User: The target is mammalian ependymin-related protein 1-like, from Haliotis.

Target sequence: MNTEILKNVILASPSSLPLAVVLYYPRALAQLRTAKNCCFPKQWEGFQGGLGGVNAGGQGQAVQIVTKIAFDAVGRRVFTYTNSTTAAGMSSTKLIQDFNTNTMYVIDVLKRICQKTKPTALFNNGCVPDDAKQVFDMTIGAGSETLQAKIYTMRLQQASSLLNITLSVTEKQCVPVGETMVGSVNNVKMVMSMQYFDITLGIKDPSVFTPPAFCKQTGDLRTQNQKLTKGKFRTRALNMQQGLPKAEIPS

Starting nanobody, numbered sequentially along the chain: QVQLQESGGGLVQPGGSLRLSCAASGSIGPFNIVGWYRQAPGKQREQVATIILNVLTMYADSVKGRFTISRDNAKNTVYLQMNSLKPEDTAVYYCNANGVSSLGSFTESWGQGTQVTVSS

Predicted complex (target, then binder):
């Protein structure tokens, strides 16, 4: 660990700086210290799926989410393909993030609309956050079918939002197993229980990080918005279902 | 680091209508919670309308039937249509956007606010 850089961080503690200072140092801190908690595999593909509820002003609604994930910390790229289903309808979104080019594609799969923009967060190096606390170890299964896991809890707090998160990972390789979220986001109360399944290590299909052909013509967000608005009335919905089958996994 | 810009506020007589817009520079992600909040002088900021996952809409009791939140994903813009305005609706209106993603990640952004004044 570089002592001079650590000394500068200590001297610039939050007590002597505005709260925003913590946000502008996250990458430098990650580069300068060993991760406290285990790190996810550098490359993996798989699925996250689950069920939960949201409530605002006493109006509760059930939510079902299934996400296909490709996580590539070596290439600093993230792919997600999320289907969300509620009583009010469904949405289907692909997200392709390339942190080397600071580029993000947000793709509405059903309408075939693509927006090119910037990532909204810094790249996560793929570790259980340092402020997460390991609360216990557990065994999933029994007899000859067991899996050893570690359970972490963390608290995310910003302004008027508070989320308590539980994350479970495998003991040796730190592969995600489950995640729960309980709390509120600006008075929207929520609970989500998510499982990770069909995880494979490495990147088997790197083509997921290449945006579809209909994204090649897009520019910045303002140009993209004008083009998508004009094309919106000519684009027919290719998926006429109001909701995907419960067992269907996004491709 | 999503930047939010509200517009469409102004002065209106009781019973009138306004449409507020919140334009976003960037994407909040697939699990998103976007809403309108308001703050009158001397009062706490309160929820007005929220849209979750682009499809679920929720409203404060005081605005149900009069206000409608909607989202135009092609323009990356959230709207608040305010009808049958009352003097009690006078406030600064704020757009808020939250992104909740897997593996312990969360983002939040607020706009600068737009004044709505309903006076007789």
């Amino acid at each position: 660990m570089n002592t001079e850089i650590l000394k500068n961080v200590i001297l610039a503690s939050p007590s002597s700086l505005p709260l925003a200072v913590v946000l502008y140092y996250p990458r430098a801190l990650a580069q300068l210290r060993t991760a406290k908690n285990c790190c996810f595999p550098k490359q993996w593909e798989g699925f996250q799926g689950g069920l939960g509820g949201v409530n605002a002003g006493g109006q509760g609604q059930a939510v079902q989410i299934v996400t296909k994930i490709a996580f590539d910390a070596v290439g600093r790229r993230v792919f997600t393909y999320t289907n969300s289903t509620t009583a009010a309808g469904m949405s289907s979104t692909k997200l392709i993030q390339d942190f080397n080019t600071n580029t993000m594609y947000v793709i509405d799969v059903l309408k075939r609309i693509c927006q090119k923009t910037k990532p909204t967060a810094l790249f996560n190096n793929g570790c259980v956050p340092d402020d997460a606390k390991q609360v216990f170890d557990m065994t999933i299964g029994a007899g000859s079918e067991t899996l050893q896991a570690k359970i972490y809890t963390m608290r995310l707090q910003q302004a008027s939002s508070l989320l308590n998160i539980t994350l479970s990972v495998t003991e040796k390789q730190c592969v995600p197993v489950g995640e729960t979220m309980v709390g509120s986001v600006n008075n929207v109360k929520m609970v989500m229980s998510m499982q990770y399944f069909d995880i494979t290590l490495g990147i088997k299909d790197p083509s997921v990080f290449t945006p579809p052909a209909f994204c090649k013509q897009t520019g910045d967000l303002r140009t993209q918005n004008q083009k998508l608005t004009k094309g919106k009335f000519r684009t027919r919905a290719l998926n006429m279902q109001q909701g995907l089958p419960k067992a269907e996994i996004p491709s | 680091q999503v930047q939010l810009q509200e517009s469409g506020g102004g002065l209106v007589q009781p019973g009138g209508s306004l449409r507020l817009s919140c334009a976003a520079s960037g994407s909040i992600g697939p699990f998103n919670i976007v809403g309108w909040y308001r703050q009158a002088p001397g009062k706490q900021r309160e929820q007005v309308a929220t849209i979750i996952l682009n499809v679920l809409t929720m409203y404060a009791d005081s605005v149900k039937g009069r206000f409608t939140i909607s989202r135009d994903n092609a323009k990356n813009t959230v709207y608040l249509q305010m009808n049958s305005l009352k003097p009690e609706d006078t406030a600064v209106y704020y757009c808020n956007a939250n992104g909740v993603s897997s593996l312990g990640s969360f983002t939040e952004s607020w706009g600068q606010g737009t004044q709505v004044t309903v006076s007789s």

Expert: Every structure and binding outcome here comes from a prediction, and none is measured.

User: The first round introduces G29L into the binder. What happens to binding?

Expert: G29, in CDR1, has no steady contact with the target. With leucine there, predicted binding increases greatly. L29 rests against the target's V106 and D108, and as the pose shifts, the binder's S27 gains a hydrogen bond to target Q115. Leucine probably covers surface that glycine, lacking a side chain, leaves bare. This design becomes the current lead.

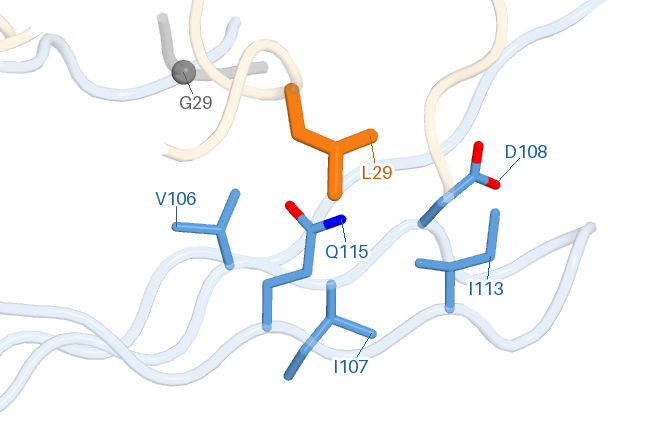
G29L near target V106, D108 and Q115, with the old residue in gray, the new one in orange and target residues in blue. These views use one predicted model apiece and draw its polar contacts as dashes; the text follows the consensus of the predictions, so the two can differ.

User: Would Y59L strengthen how the binder grips the target?

Expert: Y59, in CDR2, only grazes the target's G57. No, the predicted grip is far weaker than the current lead's. L59 makes a backbone hydrogen bond to target Q59, but the binder shifts, and its L29 and P30 lose target V106. That distant loss may outweigh the local gain. Tyrosine stays.

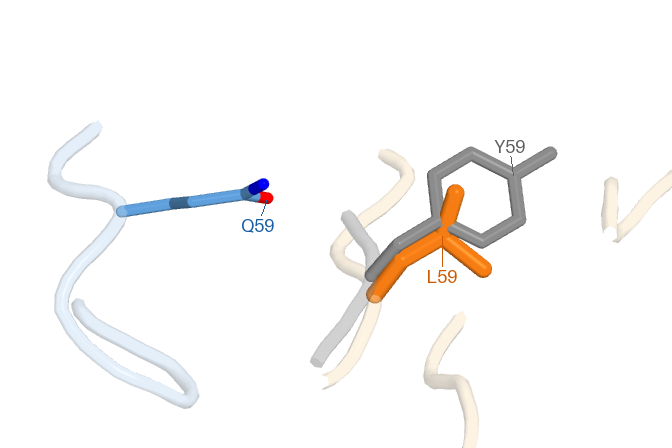
Y59L beside target Q59.

User: In the computational model, does N98R tighten or loosen the complex?

Expert: N98, in CDR3, touches the target's V185 and hydrogen-bonds to its N186. The replacement loosens the modelled complex greatly and is dropped. R98 keeps both partners and adds a hydrogen bond to target S161, while the binder's F106 loses that residue. The long, charged side chain may crowd the site, though the contacts hardly explain so large a loss.

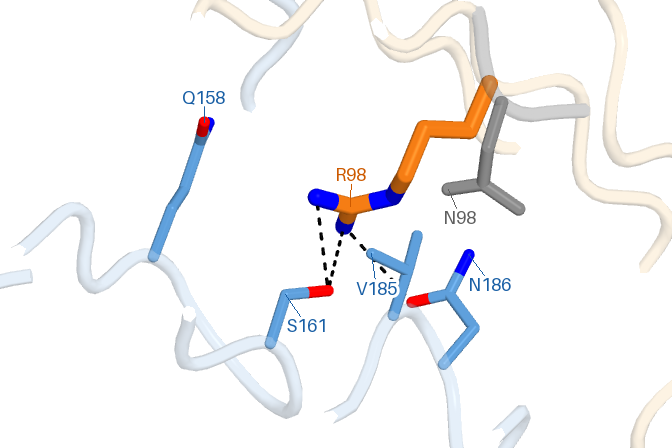
N98R with target S161, V185 and N186.

User: Does I33T hurt binding?

Expert: I33, in CDR1, lies against the target's V185 and V188. Yes, it hurts predicted binding. T33 keeps only V188, which suggests that a smaller, more polar side chain covers this hydrophobic patch less well. Isoleucine stays.

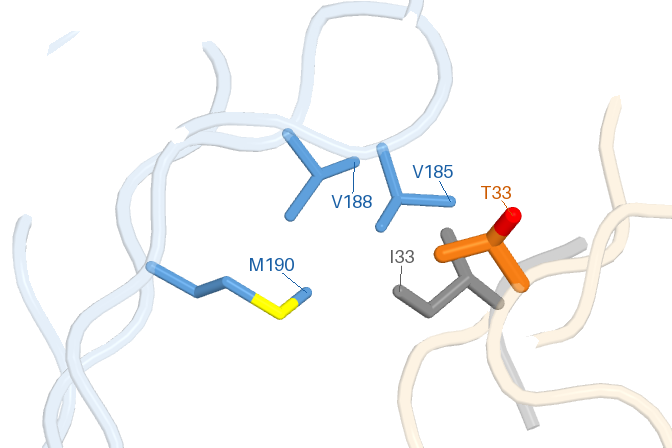
I33T with target V185, V188 and M190.

User: Suppose S102E is introduced. What happens to binding?

Expert: S102, in CDR3, brushes the target's L17, Q48, E179 and Y196. Predicted binding decreases, so serine is retained. E102 touches target Q48 and M194 and makes a backbone hydrogen bond to Q48. Partly burying a negative charge, possibly near the target's acidic E179, may cost more than those contacts repay.

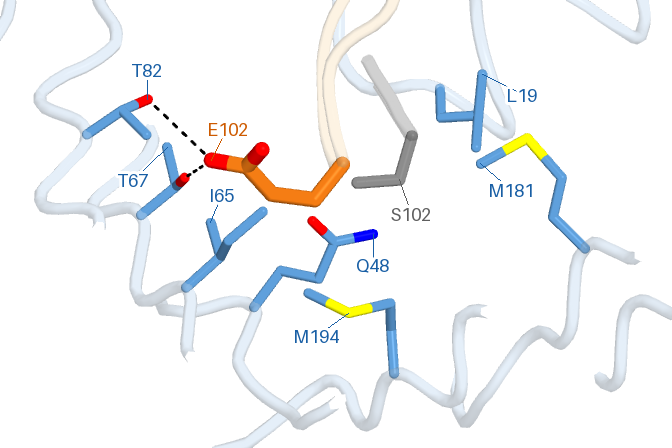
S102E with target Q48, M181 and M194.

User: Would L103F strengthen the grip?

Expert: L103, in CDR3, contacts the target's I69. Yes, it strengthens predicted binding, and the replacement joins G29L in the current lead. In a shifted pose, F103 settles among target F40, L167, P176 and Y196, with a backbone hydrogen bond to E179. The larger ring probably fills this hydrophobic, partly aromatic pocket better.

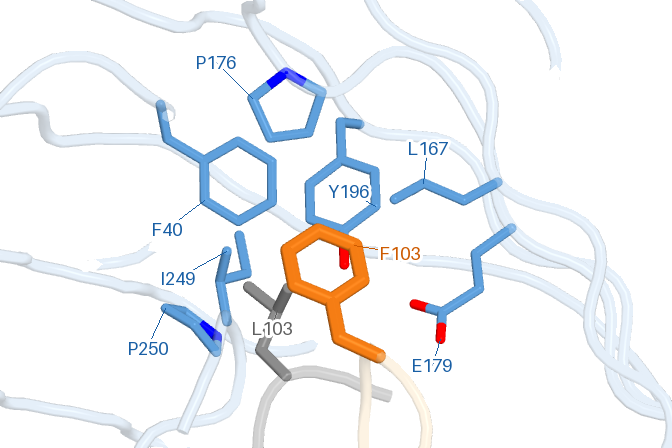
L103F among target F40, L167, P176, E179 and Y196.

User: Does G104F tighten or loosen the modelled complex?

Expert: G104, in CDR3, has only faint contact with the target's L156, I165, E179 and M181. Neither; the modelled complex is about as tight, and the current lead stands. F104 reaches target F40, P129, M154, I165 and L167, while the binder's F103 trades target L167 and P176 for W44 and I69. The neighboring rings may compete for space, offsetting the gain.

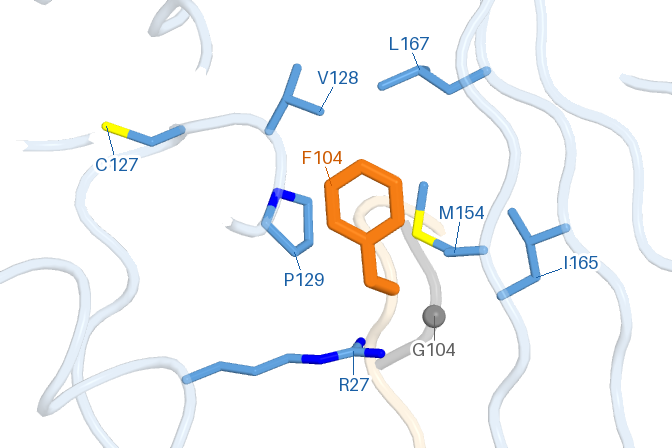
G104F with target P129, M154, I165 and L167.

User: Does combining M58I, N98L, F103W and S109N hurt binding?

Expert: The binder's M58, in CDR2, spans target V54, N55, A56, Q59 and Q61. In CDR3, N98 meets target V185 and N186, F103 occupies the pocket by target F40, and S109 has no steady contact. Yes, the combination hurts predicted binding and is dropped.

I58 keeps only target A56, and L98 loses the hydrogen bond to target N186. W103 stays in the pocket, adding target M240 and a hydrogen bond to Y196, while N109 remains unengaged. The losses may outweigh tryptophan's new contacts, but no single replacement can be blamed.

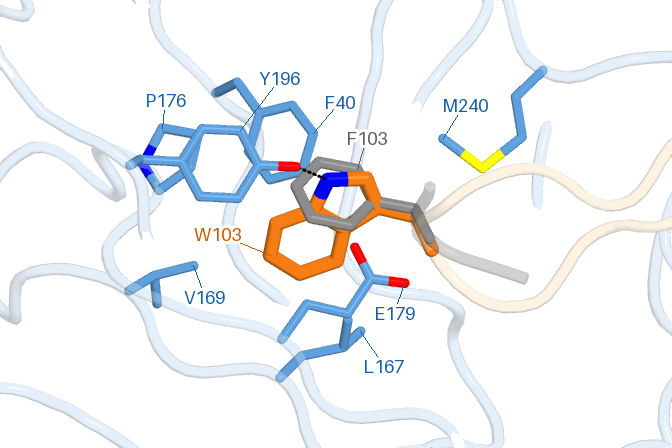
F103W with target F40, L167, P176, Y196 and M240.

User: This round introduces V100T, S102G, F106L and E108R. What happens to binding?

Expert: All sit in CDR3. V100 touches target V185, S102 now hydrogen-bonds to target Q48, F106 lies against target Q158, S161 and V185, and E108 skims target Q158, A159, S161 and N186. Predicted binding decreases sharply, and none is kept.

T100 merely grazes target I10, S16 and T120, the other new residues lack steady contacts, and the binder's F103 loses target L167 and P176. Much of the loop seems to come unseated, though the cause is not isolated.

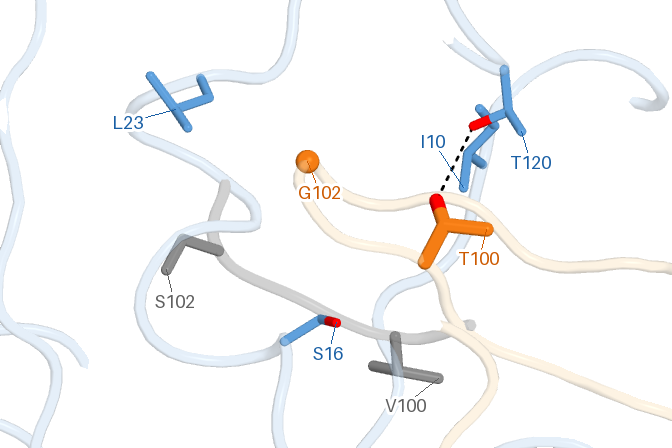
S102G and V100T with target I10, S16, L23 and T120.

User: Would M58F strengthen the binder's hold?

Expert: M58 covers the target's V54, N55, A56, Q59 and Q61. No, predicted binding stays roughly where it is, and the current lead is unchanged. F58 retains all those partners except N55, so the ring appears to be a fair substitute for methionine's long nonpolar chain.

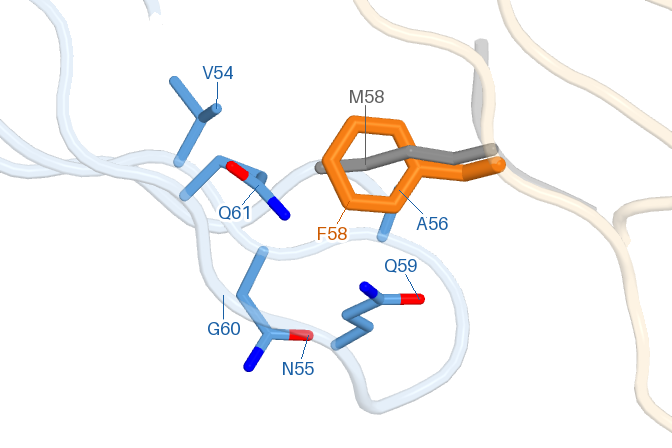
M58F against target V54, A56, Q59 and Q61.

User: In the model, does F106L alone tighten or loosen the complex?

Expert: F106 rests on the target's Q158, S161 and V185. Neither; modelled binding is about the same, so the current lead stands. L106 still touches target Q158 and V185 and adds a backbone hydrogen bond to Q158. A ring seems unnecessary here, and this replacement alone does not account for the earlier sharp drop.

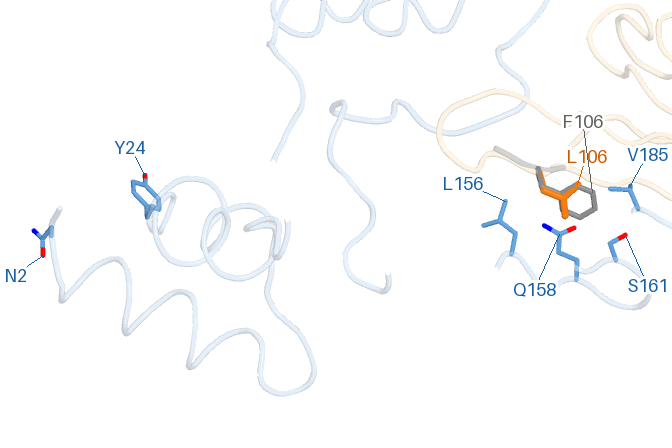
F106L with target L156, Q158, S161 and V185.

User: Do P30A, M58F, G104F and F106L together hurt binding?

Expert: P30, in CDR1, touches target V106. The binder's M58 covers the patch around target A56, its G104 lightly meets target L156 and nearby residues, and its F106 contacts target Q158, S161 and V185. No, they help predicted binding, and all enter the current lead.

A30 keeps target V106, and F58 keeps most of its patch. F104 reaches target F40, P129, M154 and L167, while L106 adds target L156 and Q157. The binder's S27 also gains target V106 and Q115. M58F, G104F and F106L each change little alone, and P30A is never tried alone, so the gain could come from alanine or from the replacements fitting together.

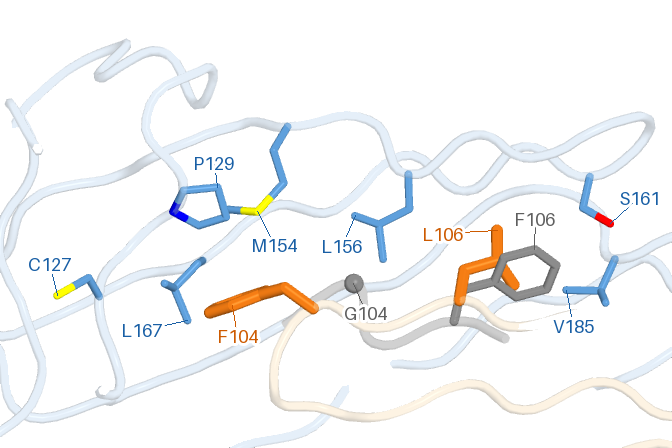
F106L and G104F with target P129, M154, L156, L167 and V185.

User: Next comes I52V. What happens to binding?

Expert: I52, in CDR2, sits against the target's V54 and V188. Predicted binding stays about level, and the replacement is not kept. V52 reaches the same partners, so isoleucine's extra carbon seems to matter little.

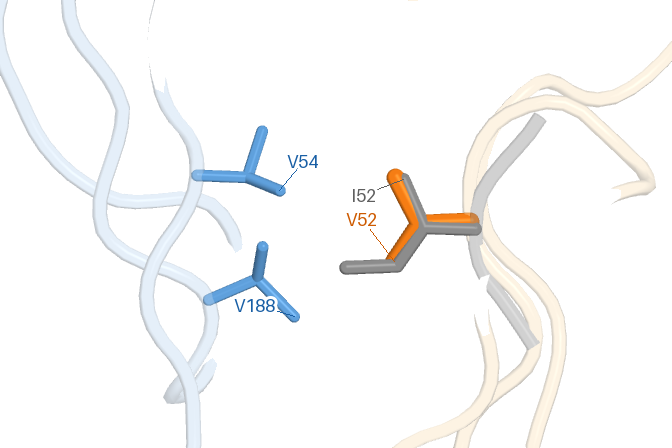
I52V with target V54 and V188.

User: Would G26E strengthen the grip on the target?

Expert: G26, in CDR1, only just reaches the target's T117. No, the predicted grip is roughly the same, and glycine stays. E26 hydrogen-bonds to target T117 and the backbone of K118, and forms a salt bridge with K118. Meanwhile the binder's framework N73 and N76 lose contacts with target I113 and Q115, respectively. Those losses, or the cost of stripping water from charged groups, may cancel the benefit.

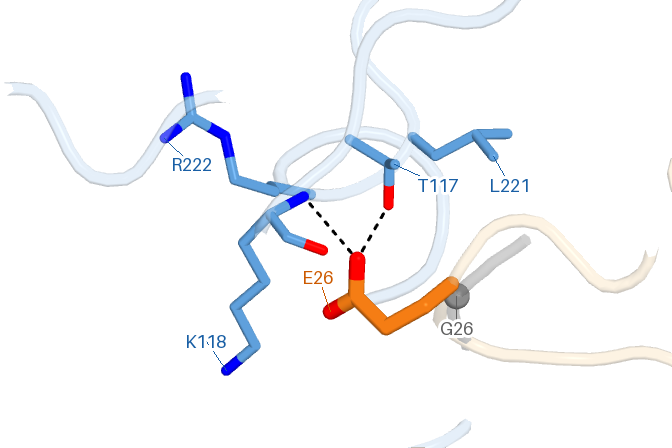
G26E near target T117 and K118.

User: Which design comes out best overall?

Expert: The current lead, carrying G29L, P30A, M58F, L103F, G104F and F106L. It is predicted to bind far better than the starting nanobody, and its interface is modelled with confidence.

Final sequence: QVQLQESGGGLVQPGGSLRLSCAASGSILAFNIVGWYRQAPGKQREQVATIILNVLTFYADSVKGRFTISRDNAKNTVYLQMNSLKPEDTAVYYCNANGVSSFFSLTESWGQGTQVTVSS

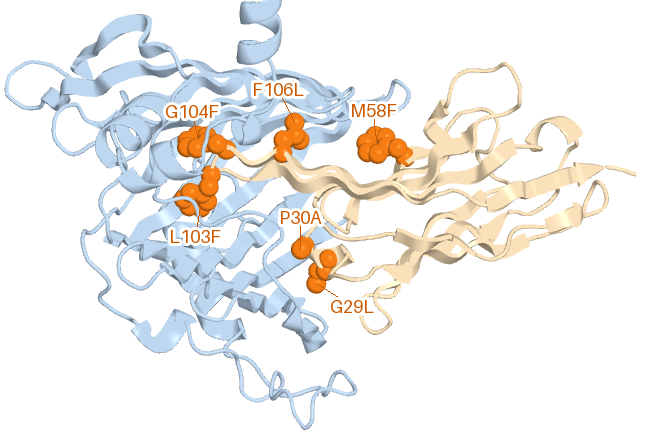
The final complex, with the target in pale blue, the binder in pale orange and side chains that differ from the start as orange spheres.

User: What does this target want from a binder?

Expert: The predictions favor well-fitted hydrophobic side chains across the binder's loops. The clearest cases are leucine at 29, against target V106 and D108, and phenylalanine at 103, beside target F40. They also favor isoleucine over threonine at 33, covering target V185 and V188. Other nonpolar positions allow some choice: isoleucine or valine at 52, methionine or phenylalanine at 58, and phenylalanine or leucine at 106. The binder's A30, F58, F104 and L106 are favored as a set.

Among polar positions, the predictions favor keeping the binder's compact N98 near target V185 and N186, and its S102 by target Q48. They disfavor arginine at 98, glutamate at 102, leucine in place of Y59, and combinations that pull CDR3 off the surface. An added hydrogen bond or salt bridge does not by itself raise predicted binding, so each new contact needs weighing against what the rest of the binder gives up.